# Designing a minibinder against a cyanobacterial DUF5331 protein

The target was a DUF5331 domain-containing protein from Cyanophyceae.

Target sequence: MAAFEEFKGTLRNTWLEYVRNHRPWLEVYLKQRGFKTGDNGRRPDAGLILGVVTMAAPQLLDMLPTFFKLSQGNPDAIIDALDLNFDPFKELAKPVAQLPESSAPSEDKPVVESPHF

Starting minibinder: NDFDEIVEYVARQDNDEFLEFFIEIILALIKFYSKKAGDKNVSKEAKEYLKRLKKLLKKFLFIKKEREAKN

Predicted complex (target, then binder):
């Protein structure tokens, strides 16, 4: 329902905030380790993700023992059920849907004709 | 049996949001194991577990209907 979707959104935001703040080491870590995601990316193991999001979600913490029983002890099933099985760096690279005007371009585009010396 | 204990735990909470969250979780797990059951390498055990999850879902939906008291 709407409450569950809002709950999952809170977990997603918590996870993305963690990844943003820990980018320097997580980028190195995921080059050598990690799990393939459904969006053809990589993510850390489910235990790290659950450890992070439960810090900010006491409701999830209360549900986890039962959730693990229901998932036969498989945390990857839990991550998938919570819509957290995605590459967080791909998500952080996406533009925000309500971006202000881009008066200062990000300089990612090549210049077609430029006087180059 | 583990599911009987789970049903009792959730029913005892008397919390409609808690029940709703577990219904959504069971629905998501059914979807997850349905993808596994379509793979030839997934054992008959995954198909049996799907049946158990669907029975559990029916029990939770029944509890929800009783709490609405609108039968």
């Amino acid at each position: 329902m709407a409450a569950f979707e809002e709950f999952k959104g809170t977990l997603r935001n918590t996870w993305l905030e963690y990844v943003r703040n820990h980018r320097p080491w997580l980028e190195v870590y995921l080059k050598q380790r990690g799990f393939k995601t459904g969006d053809n990316g990589r993510r850390p193991d489910a235990g790290l993700i659950l450890g992070v999001v439960t810090m900010a979600a006491p409701q999830l913490l209360d549900m986890l023992p039962t959730f693990f029983k229901l998932s036969q002890g498989n945390p990857d099933a839990i991550i998938d059920a919570l819509d957290l099985n995605f590459d967080p760096f791909k998500e952080l690279a996406k533009p925000v849907a309500q971006l202000p005007e881009s008066s200062a371009p990000s300089e990612d585009k090549p210049v077609v004709e430029s006087p180059h010396f | 049996n583990d599911f009987d204990e789970i049903v009792e735990y959730v029913a005892r909470q008397d919390n409609d949001e808690f029940l709703e969250f577990f219904i959504e979780i069971i629905l998501a797990l059914i979807k997850f194991y349905s993808k596994k059951a379509g793979d030839k390498n997934v054992s008959k055990e995954a198909k049996e577990y799907l049946k158990r999850l669907k029975k559990l879902l029916k029990k939770f939906l029944f509890i929800k209907k009783e709490r609405e008291a609108k039968n």

All structures and changes in binding described here were predicted by computation, not measured.

## Around the target's Thr66 and Leu70

The first mutant, F22E + Y33M, ranked worse than the starting design, which served as the reference. In binder helix 2, Phe22 had rested on the target's Met63, Thr66 and Leu70, whereas glutamate reached only Thr66. Met33, lacking a hydroxyl, lost Tyr33's hydrogen bond to the backbone of target Ser71. A charge probably suited this greasy patch poorly, though either mutation could have contributed.

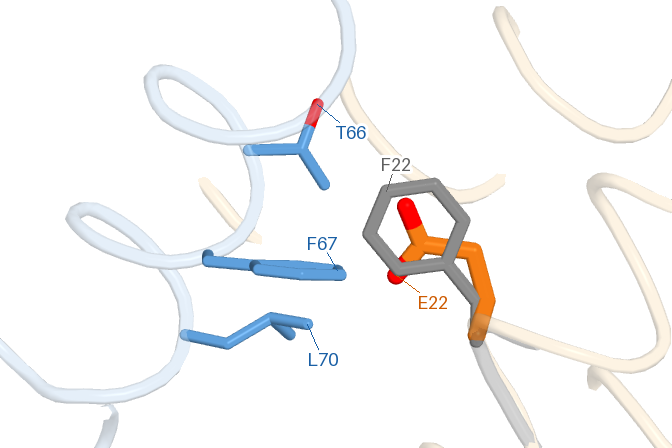
F22E beside target Thr66, Phe67 and Leu70, with the old binder laid onto the new pose; the old side chain is gray, the new one orange and the target's residues blue. Throughout, dashed lines are the polar contacts of just the one model drawn; the text counts only contacts that most of the models share.

E5R + Y9L, both in binder helix 1, was predicted to be harmful. The original residues only grazed the target, Glu5 at Lys69 and Tyr9 at Asp62 and Thr66. Arg5 made no lasting contact, and Leu9 still brushed Thr66. Elsewhere, binder Phe22 traded target Leu70 for Phe67, and binder Glu24 lost its hydrogen bond to the backbone of target Met1. These small changes offered no clear explanation.

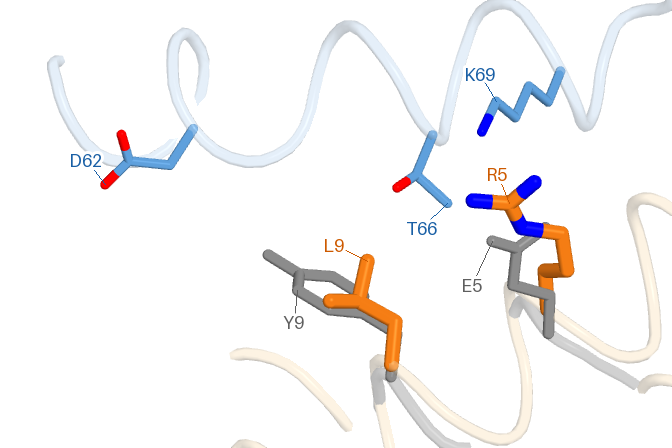
Y9L and E5R with target Asp62, Thr66 and Lys69.

E17H + Y33H was predicted to be tolerated, ranking about level with the reference. Binder His17 settled against target Ala3, which glutamate had hardly reached, while His33 gave up the bond to target Ser71 and merely skimmed Ala77. New packing by binder Phe22, Ile26 and Leu29 may have compensated. The starting design remained the reference.

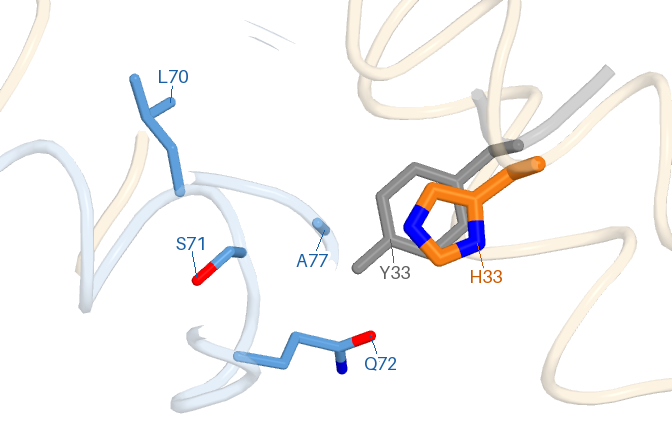
Y33H near target Leu70, Ser71, Gln72 and Ala77.

## Binder positions 21, 29 and 49

With F3Y + L29Q + Y49T, predicted affinity decreased. Binder Leu29 had packed against the target's Phe67, Leu70 and Ala77. Glutamine lost Phe67 but formed hydrogen bonds to Asn74 and to the backbones of Leu70 and Gln72. Meanwhile, binder Tyr3 and Thr49 lost their predecessors' contacts with target Leu70, and the pose shifted. The added hydrogen bonds apparently could not repay the lost packing.

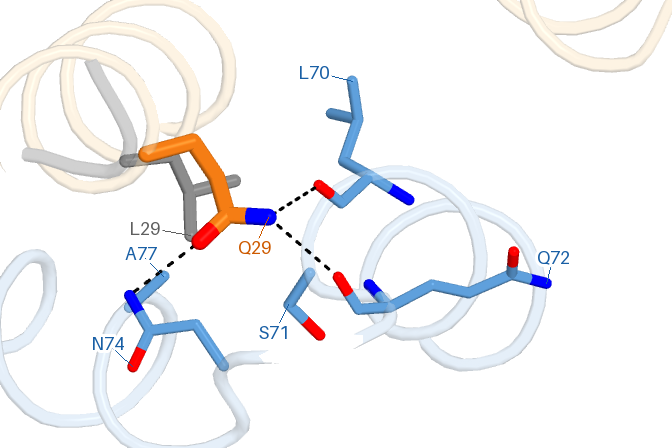
L29Q with target Leu70, Ser71, Gln72, Asn74 and Ala77, the old binder laid onto the new pose.

F21L + L29K + Y49M ranked far worse, and no reliable bound arrangement emerged. Binder Phe21 had filled a largely hydrophobic site formed by the target's Ala3, Phe4, Phe7, Gln59 and Met63. Shrinking it, putting a charge at position 29 and removing Tyr49's hydroxyl disturbed three contact points at once, so the blame could not be divided.

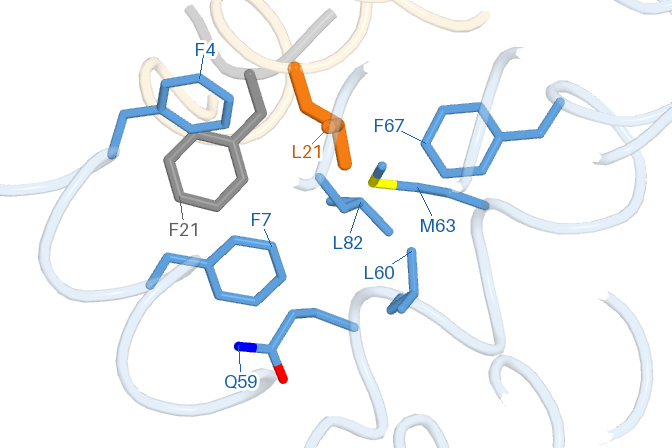
F21L with target Phe4, Phe7, Gln59, Leu60, Met63, Phe67 and Leu82.

F21M + Y49F was predicted to be damaging. Binder Met21 kept the target's Phe4, Phe7 and Met63 but missed Ala3 and Gln59, suggesting that a flexible chain filled the site less well than a flat ring. In binder helix 3, Phe49 packed against target Leu70 and Gln72 but could not make tyrosine's hydrogen bond to the Leu70 backbone.

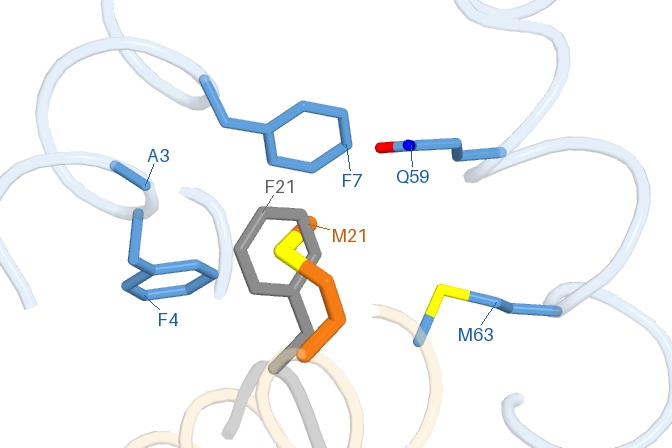
F21M among target Ala3, Phe4, Phe7, Gln59 and Met63.

Predicted affinity was essentially unchanged by Y9T + Y49L. Binder Thr9 made no lasting contact, while Leu49 kept the packing against target Gln72 without the backbone hydrogen bond. That bond thus looked dispensable, pointing toward position 21 as the likelier problem in the previous mutant.

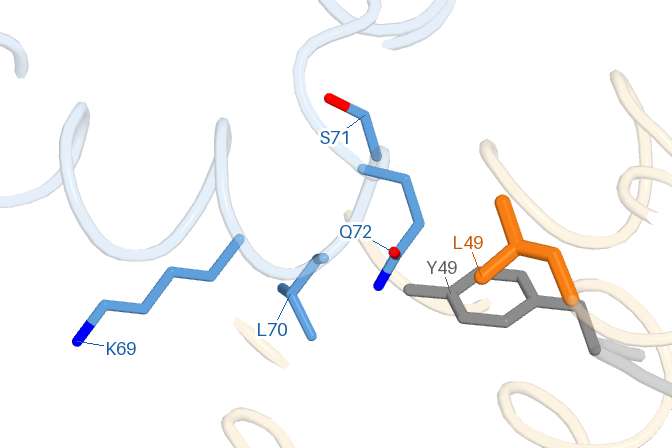
Y49L beside target Lys69, Leu70, Ser71 and Gln72.

Y9T + Y49H was predicted to be harmless, with no gain over the reference. Binder Thr9 again stayed clear of the target. His49, whose ring can donate a hydrogen bond, reproduced both of tyrosine's interactions, at target Leu70 and Gln72. Leucine and histidine performed alike, so position 49 seemed fairly permissive. Neither mutant was carried forward.

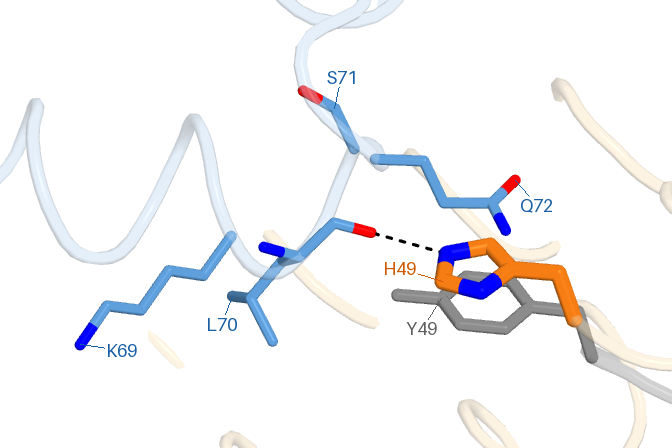
Y49H beside target Lys69, Leu70, Ser71 and Gln72.

## Binder helices 1 and 2 across the target's Phe4 and Met63

I6N + E20Q + E24D ranked worse. Binder Ile6 had lain across the target's Thr66, Lys69 and Leu70, but polar asparagine kept only Thr66. Gln20 grazed target Met1 just as glutamate had. The shorter Asp24 still touched target Phe4 but lost the hydrogen bond to Met1. That bond had also vanished in tolerated mutants, making position 6 the more plausible cause.

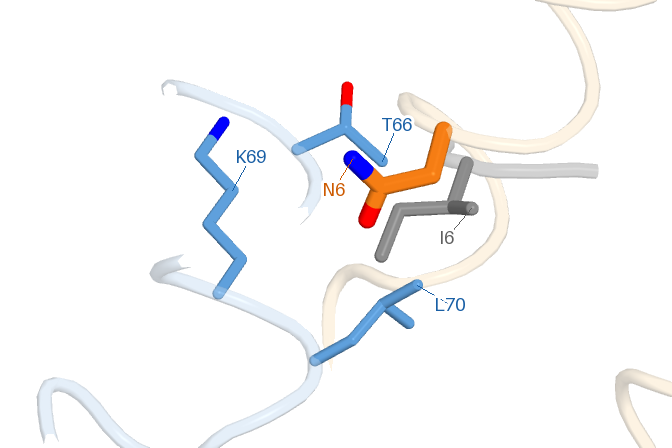
I6N next to target Thr66, Lys69 and Leu70.

Predicted affinity decreased sharply for E5W + F21S, which yielded no trustworthy model of the complex. Binder position 5 had been peripheral, only brushing target Lys69. Small, polar serine at position 21 would leave the site around target Phe4, Phe7 and Met63 largely empty, the likelier explanation, although the tryptophan was not tested alone.

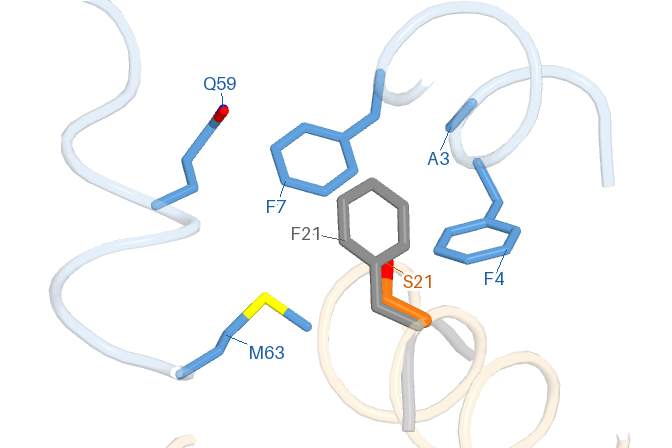
F21S with target Ala3, Phe4, Phe7, Gln59 and Met63.

F21W + F22A + L29H was predicted to be harmful. Binder Trp21 retained all of phenylalanine's partners except target Ala3. Ala22, however, lost the target's Met63, Thr66 and Leu70 and scarcely reached Phe67, while His29 touched Ser71 and Ala77 but neither Phe67 nor Leu70. With so much neighboring packing gone, tryptophan's own effect remained uncertain.

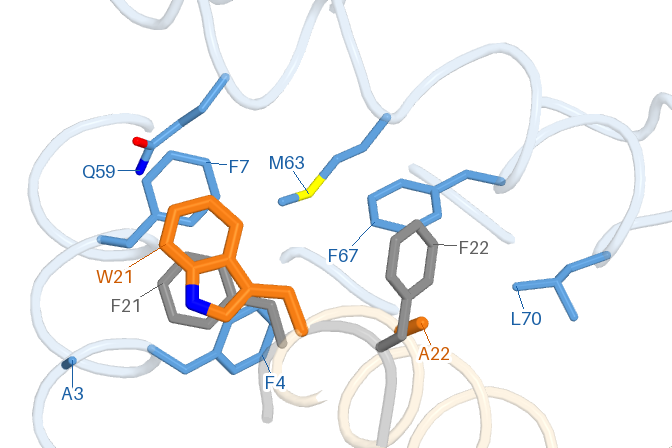
F21W and F22A with target Ala3, Phe4, Phe7, Gln59, Met63, Phe67 and Leu70.

I6V + F18K + F22Y ranked better and became the new reference. Binder Phe18 had packed only against target Met63. Lysine kept that contact and added a salt bridge to Asp62, a sensible use of a long carbon chain with a charged tip. Tyr22 covered the target's Met63, Thr66 and Phe67, while the smaller Val6 kept only Lys69. Binder Ile25, Ile26 and Leu29 also gained packing. The salt bridge may have helped, but no mutation was isolated.

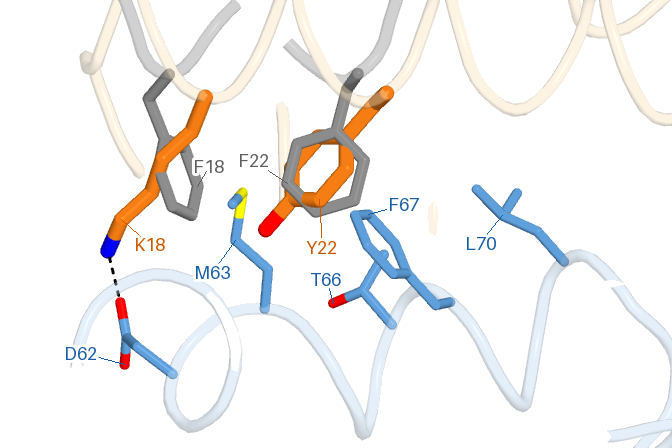
F22Y and F18K with target Asp62, Met63, Thr66, Phe67 and Leu70.

On this new background, F21V + Y22D was predicted to be damaging. Binder Val21 reached only target Phe4 and Phe7, and Asp22 only Phe67. The pose shifted, and binder Lys18 slipped off target Met63. A new hydrogen bond from binder Tyr9 to target Asp62 seemed a poor exchange for two central aromatic rings.

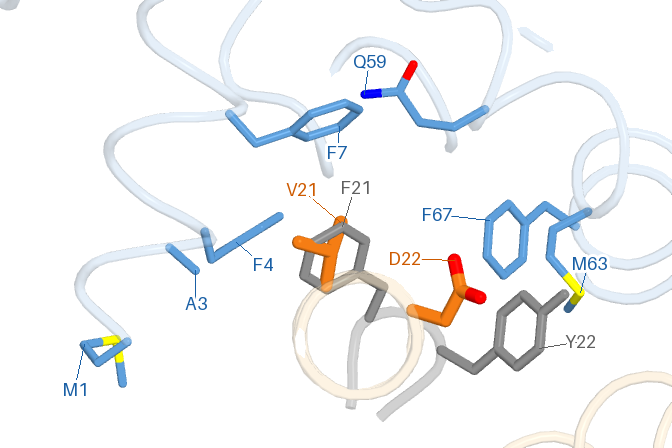
F21V and Y22D with target Met1, Ala3, Phe4, Phe7, Gln59, Met63 and Phe67.

## The target surface from Phe67 to Leu82

Predicted affinity increased with D2N + A28G, and both mutations were carried forward. Binder position 2, in a loop, had no lasting target contact before or after. In helix 2, Ala28 had packed against target Ala81, which glycine only skimmed. Elsewhere, binder Tyr22 and Phe60 gained contact with target Leu70. Removing a methyl group may have let the binder settle differently, but the local contacts did not explain the gain.

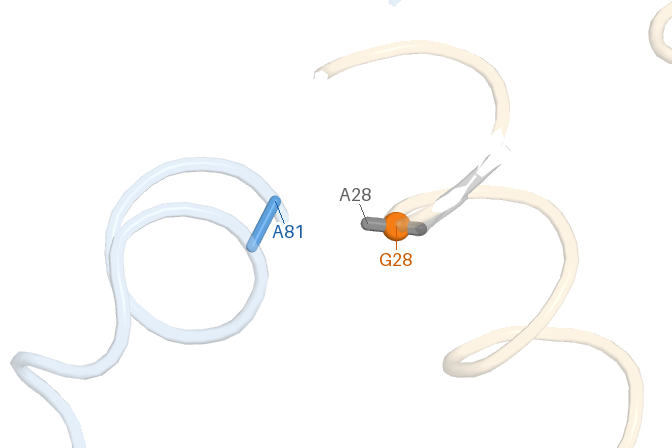
A28G opposite target Ala81.

I25V + F60Y ranked worse than this updated reference. Binder Ile25 had touched the target's Phe4, Phe67 and Leu82, and valine, one carbon smaller, fell short of Leu82. In binder helix 3, Tyr60 only grazed target Leu70, where phenylalanine had packed, and binder Tyr22 lost Leu70 too. Both mutations appeared to loosen the hydrophobic fit.

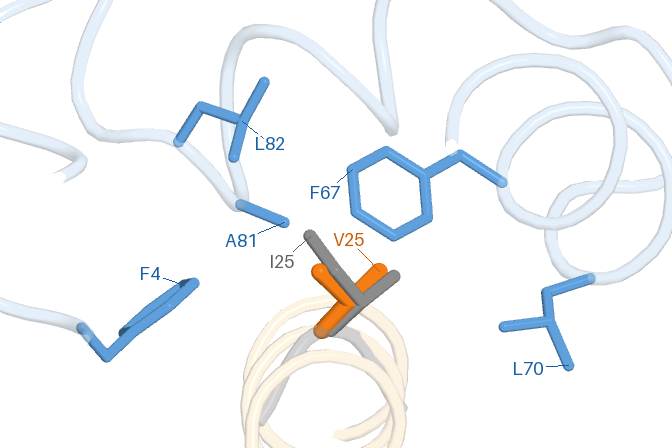
I25V with target Phe4, Phe67, Leu70, Ala81 and Leu82.

For I25L + L56D, predicted affinity decreased. Binder Leu25 kept target Phe67 and picked up Leu70 but lost Phe4 and Leu82, showing how differently two isomers can fit. Asp56 gave up leucine's faint contact with target Leu70. A charge there might also have unsettled the binder's own helix packing.

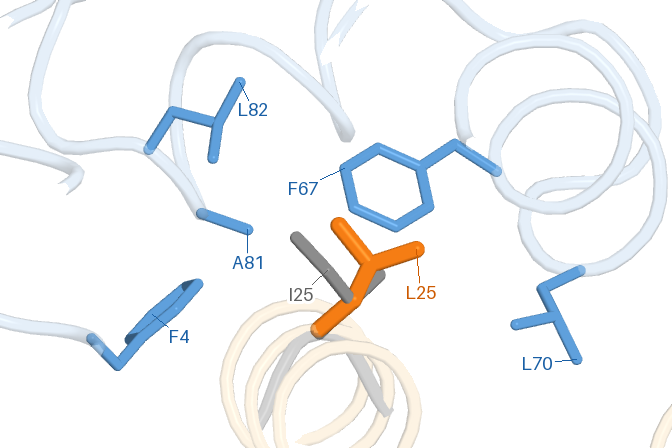
I25L with target Phe4, Phe67, Leu70, Ala81 and Leu82.

K18R + F60E ranked far worse. Binder Arg18 preserved both the salt bridge to target Asp62 and the packing against Met63. Glu60, by contrast, lost contact with target Leu70, as did binder Phe3 and Tyr22. The damage therefore probably came from replacing a ring with a charge beside that leucine.

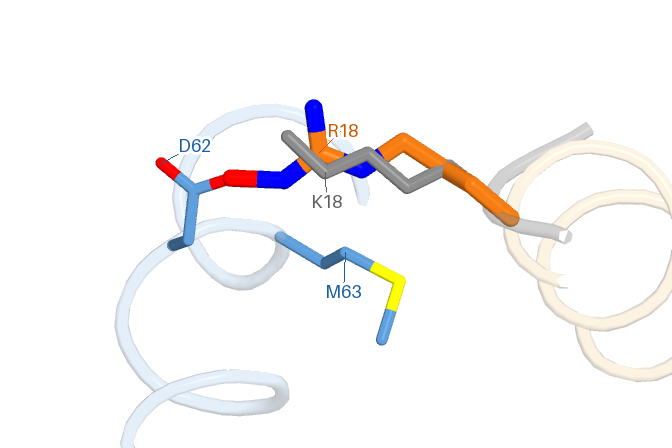
K18R with target Asp62 and Met63.

I25M + L53N was predicted to be advantageous, and both mutations were kept. Binder Met25 gave up target Phe4 but spanned Phe67, Leu70, Ile78, Ala81 and Leu82. Its long, unbranched chain plausibly followed this surface better than the branched residues had. Asn53 brushed target Leu70 much as leucine did. Binder Tyr33 regained its bond to the target's Ser71 backbone and Arg52 packed against target Gln72, while binder Phe3 and Tyr49 lost interactions with target Leu70. Methionine was the likelier contributor, though it was not tested alone.

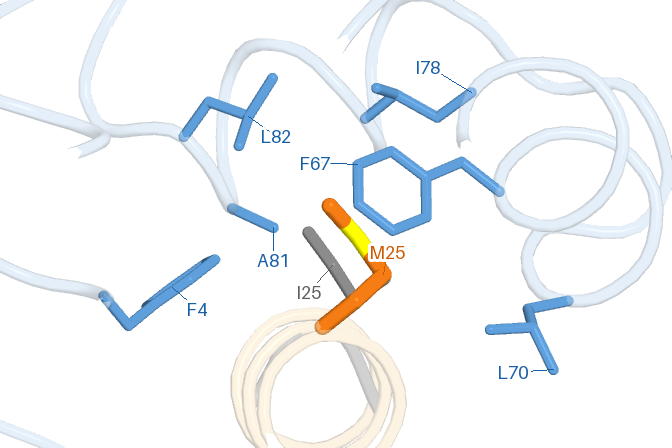
I25M with target Phe4, Phe67, Leu70, Ile78, Ala81 and Leu82.

## The whole interface

That last mutant was the best overall. Carrying D2N + I6V + F18K + F22Y + I25M + A28G + L53N, it ranked far better than the starting design, and its interface was predicted with confidence.

Final minibinder: NNFDEVVEYVARQDNDEKLEFYIEMILGLIKFYSKKAGDKNVSKEAKEYLKRNKKLLKKFLFIKKEREAKN

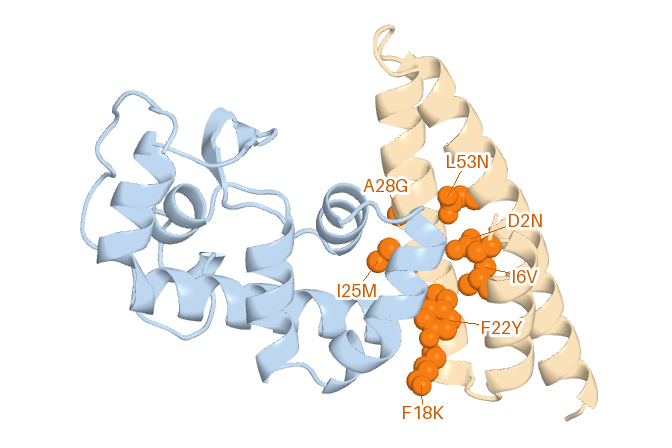
The final complex, with the target pale blue, the binder pale orange and side chains that differ from the start as orange spheres.

The predictions favored a hydrophobic strip along binder helix 2. Position 21 did best as phenylalanine, against the target's Phe4, Phe7 and Met63. Position 22 suited an aromatic ring over target Thr66 and Phe67, with tyrosine also hydrogen bonding to Thr66 in the final model. Position 25 suited methionine, reaching to target Ile78 and Leu82. Binder Ile26, Leu29 and Phe60 supplied nonpolar cover for target Leu70, and binder Phe32 lay against target Ala77 and Asp80.

Around that strip, the favored design had salt bridges from binder Lys18 to target Asp62 and from binder Lys35 to target Asp80, plus hydrogen bonds from binder Tyr33 and Arg52 to target Ser71 and Gln72, respectively. Binder positions 9 and 49 allowed some variation.

With the caveat that mutations always came in groups, the predictions argued against smaller side chains at binder position 21, alanine or acids at 22, polar residues at 29 and a charge at 60. They favored complete hydrophobic packing at the center, with charges and hydrogen bonds at the rim.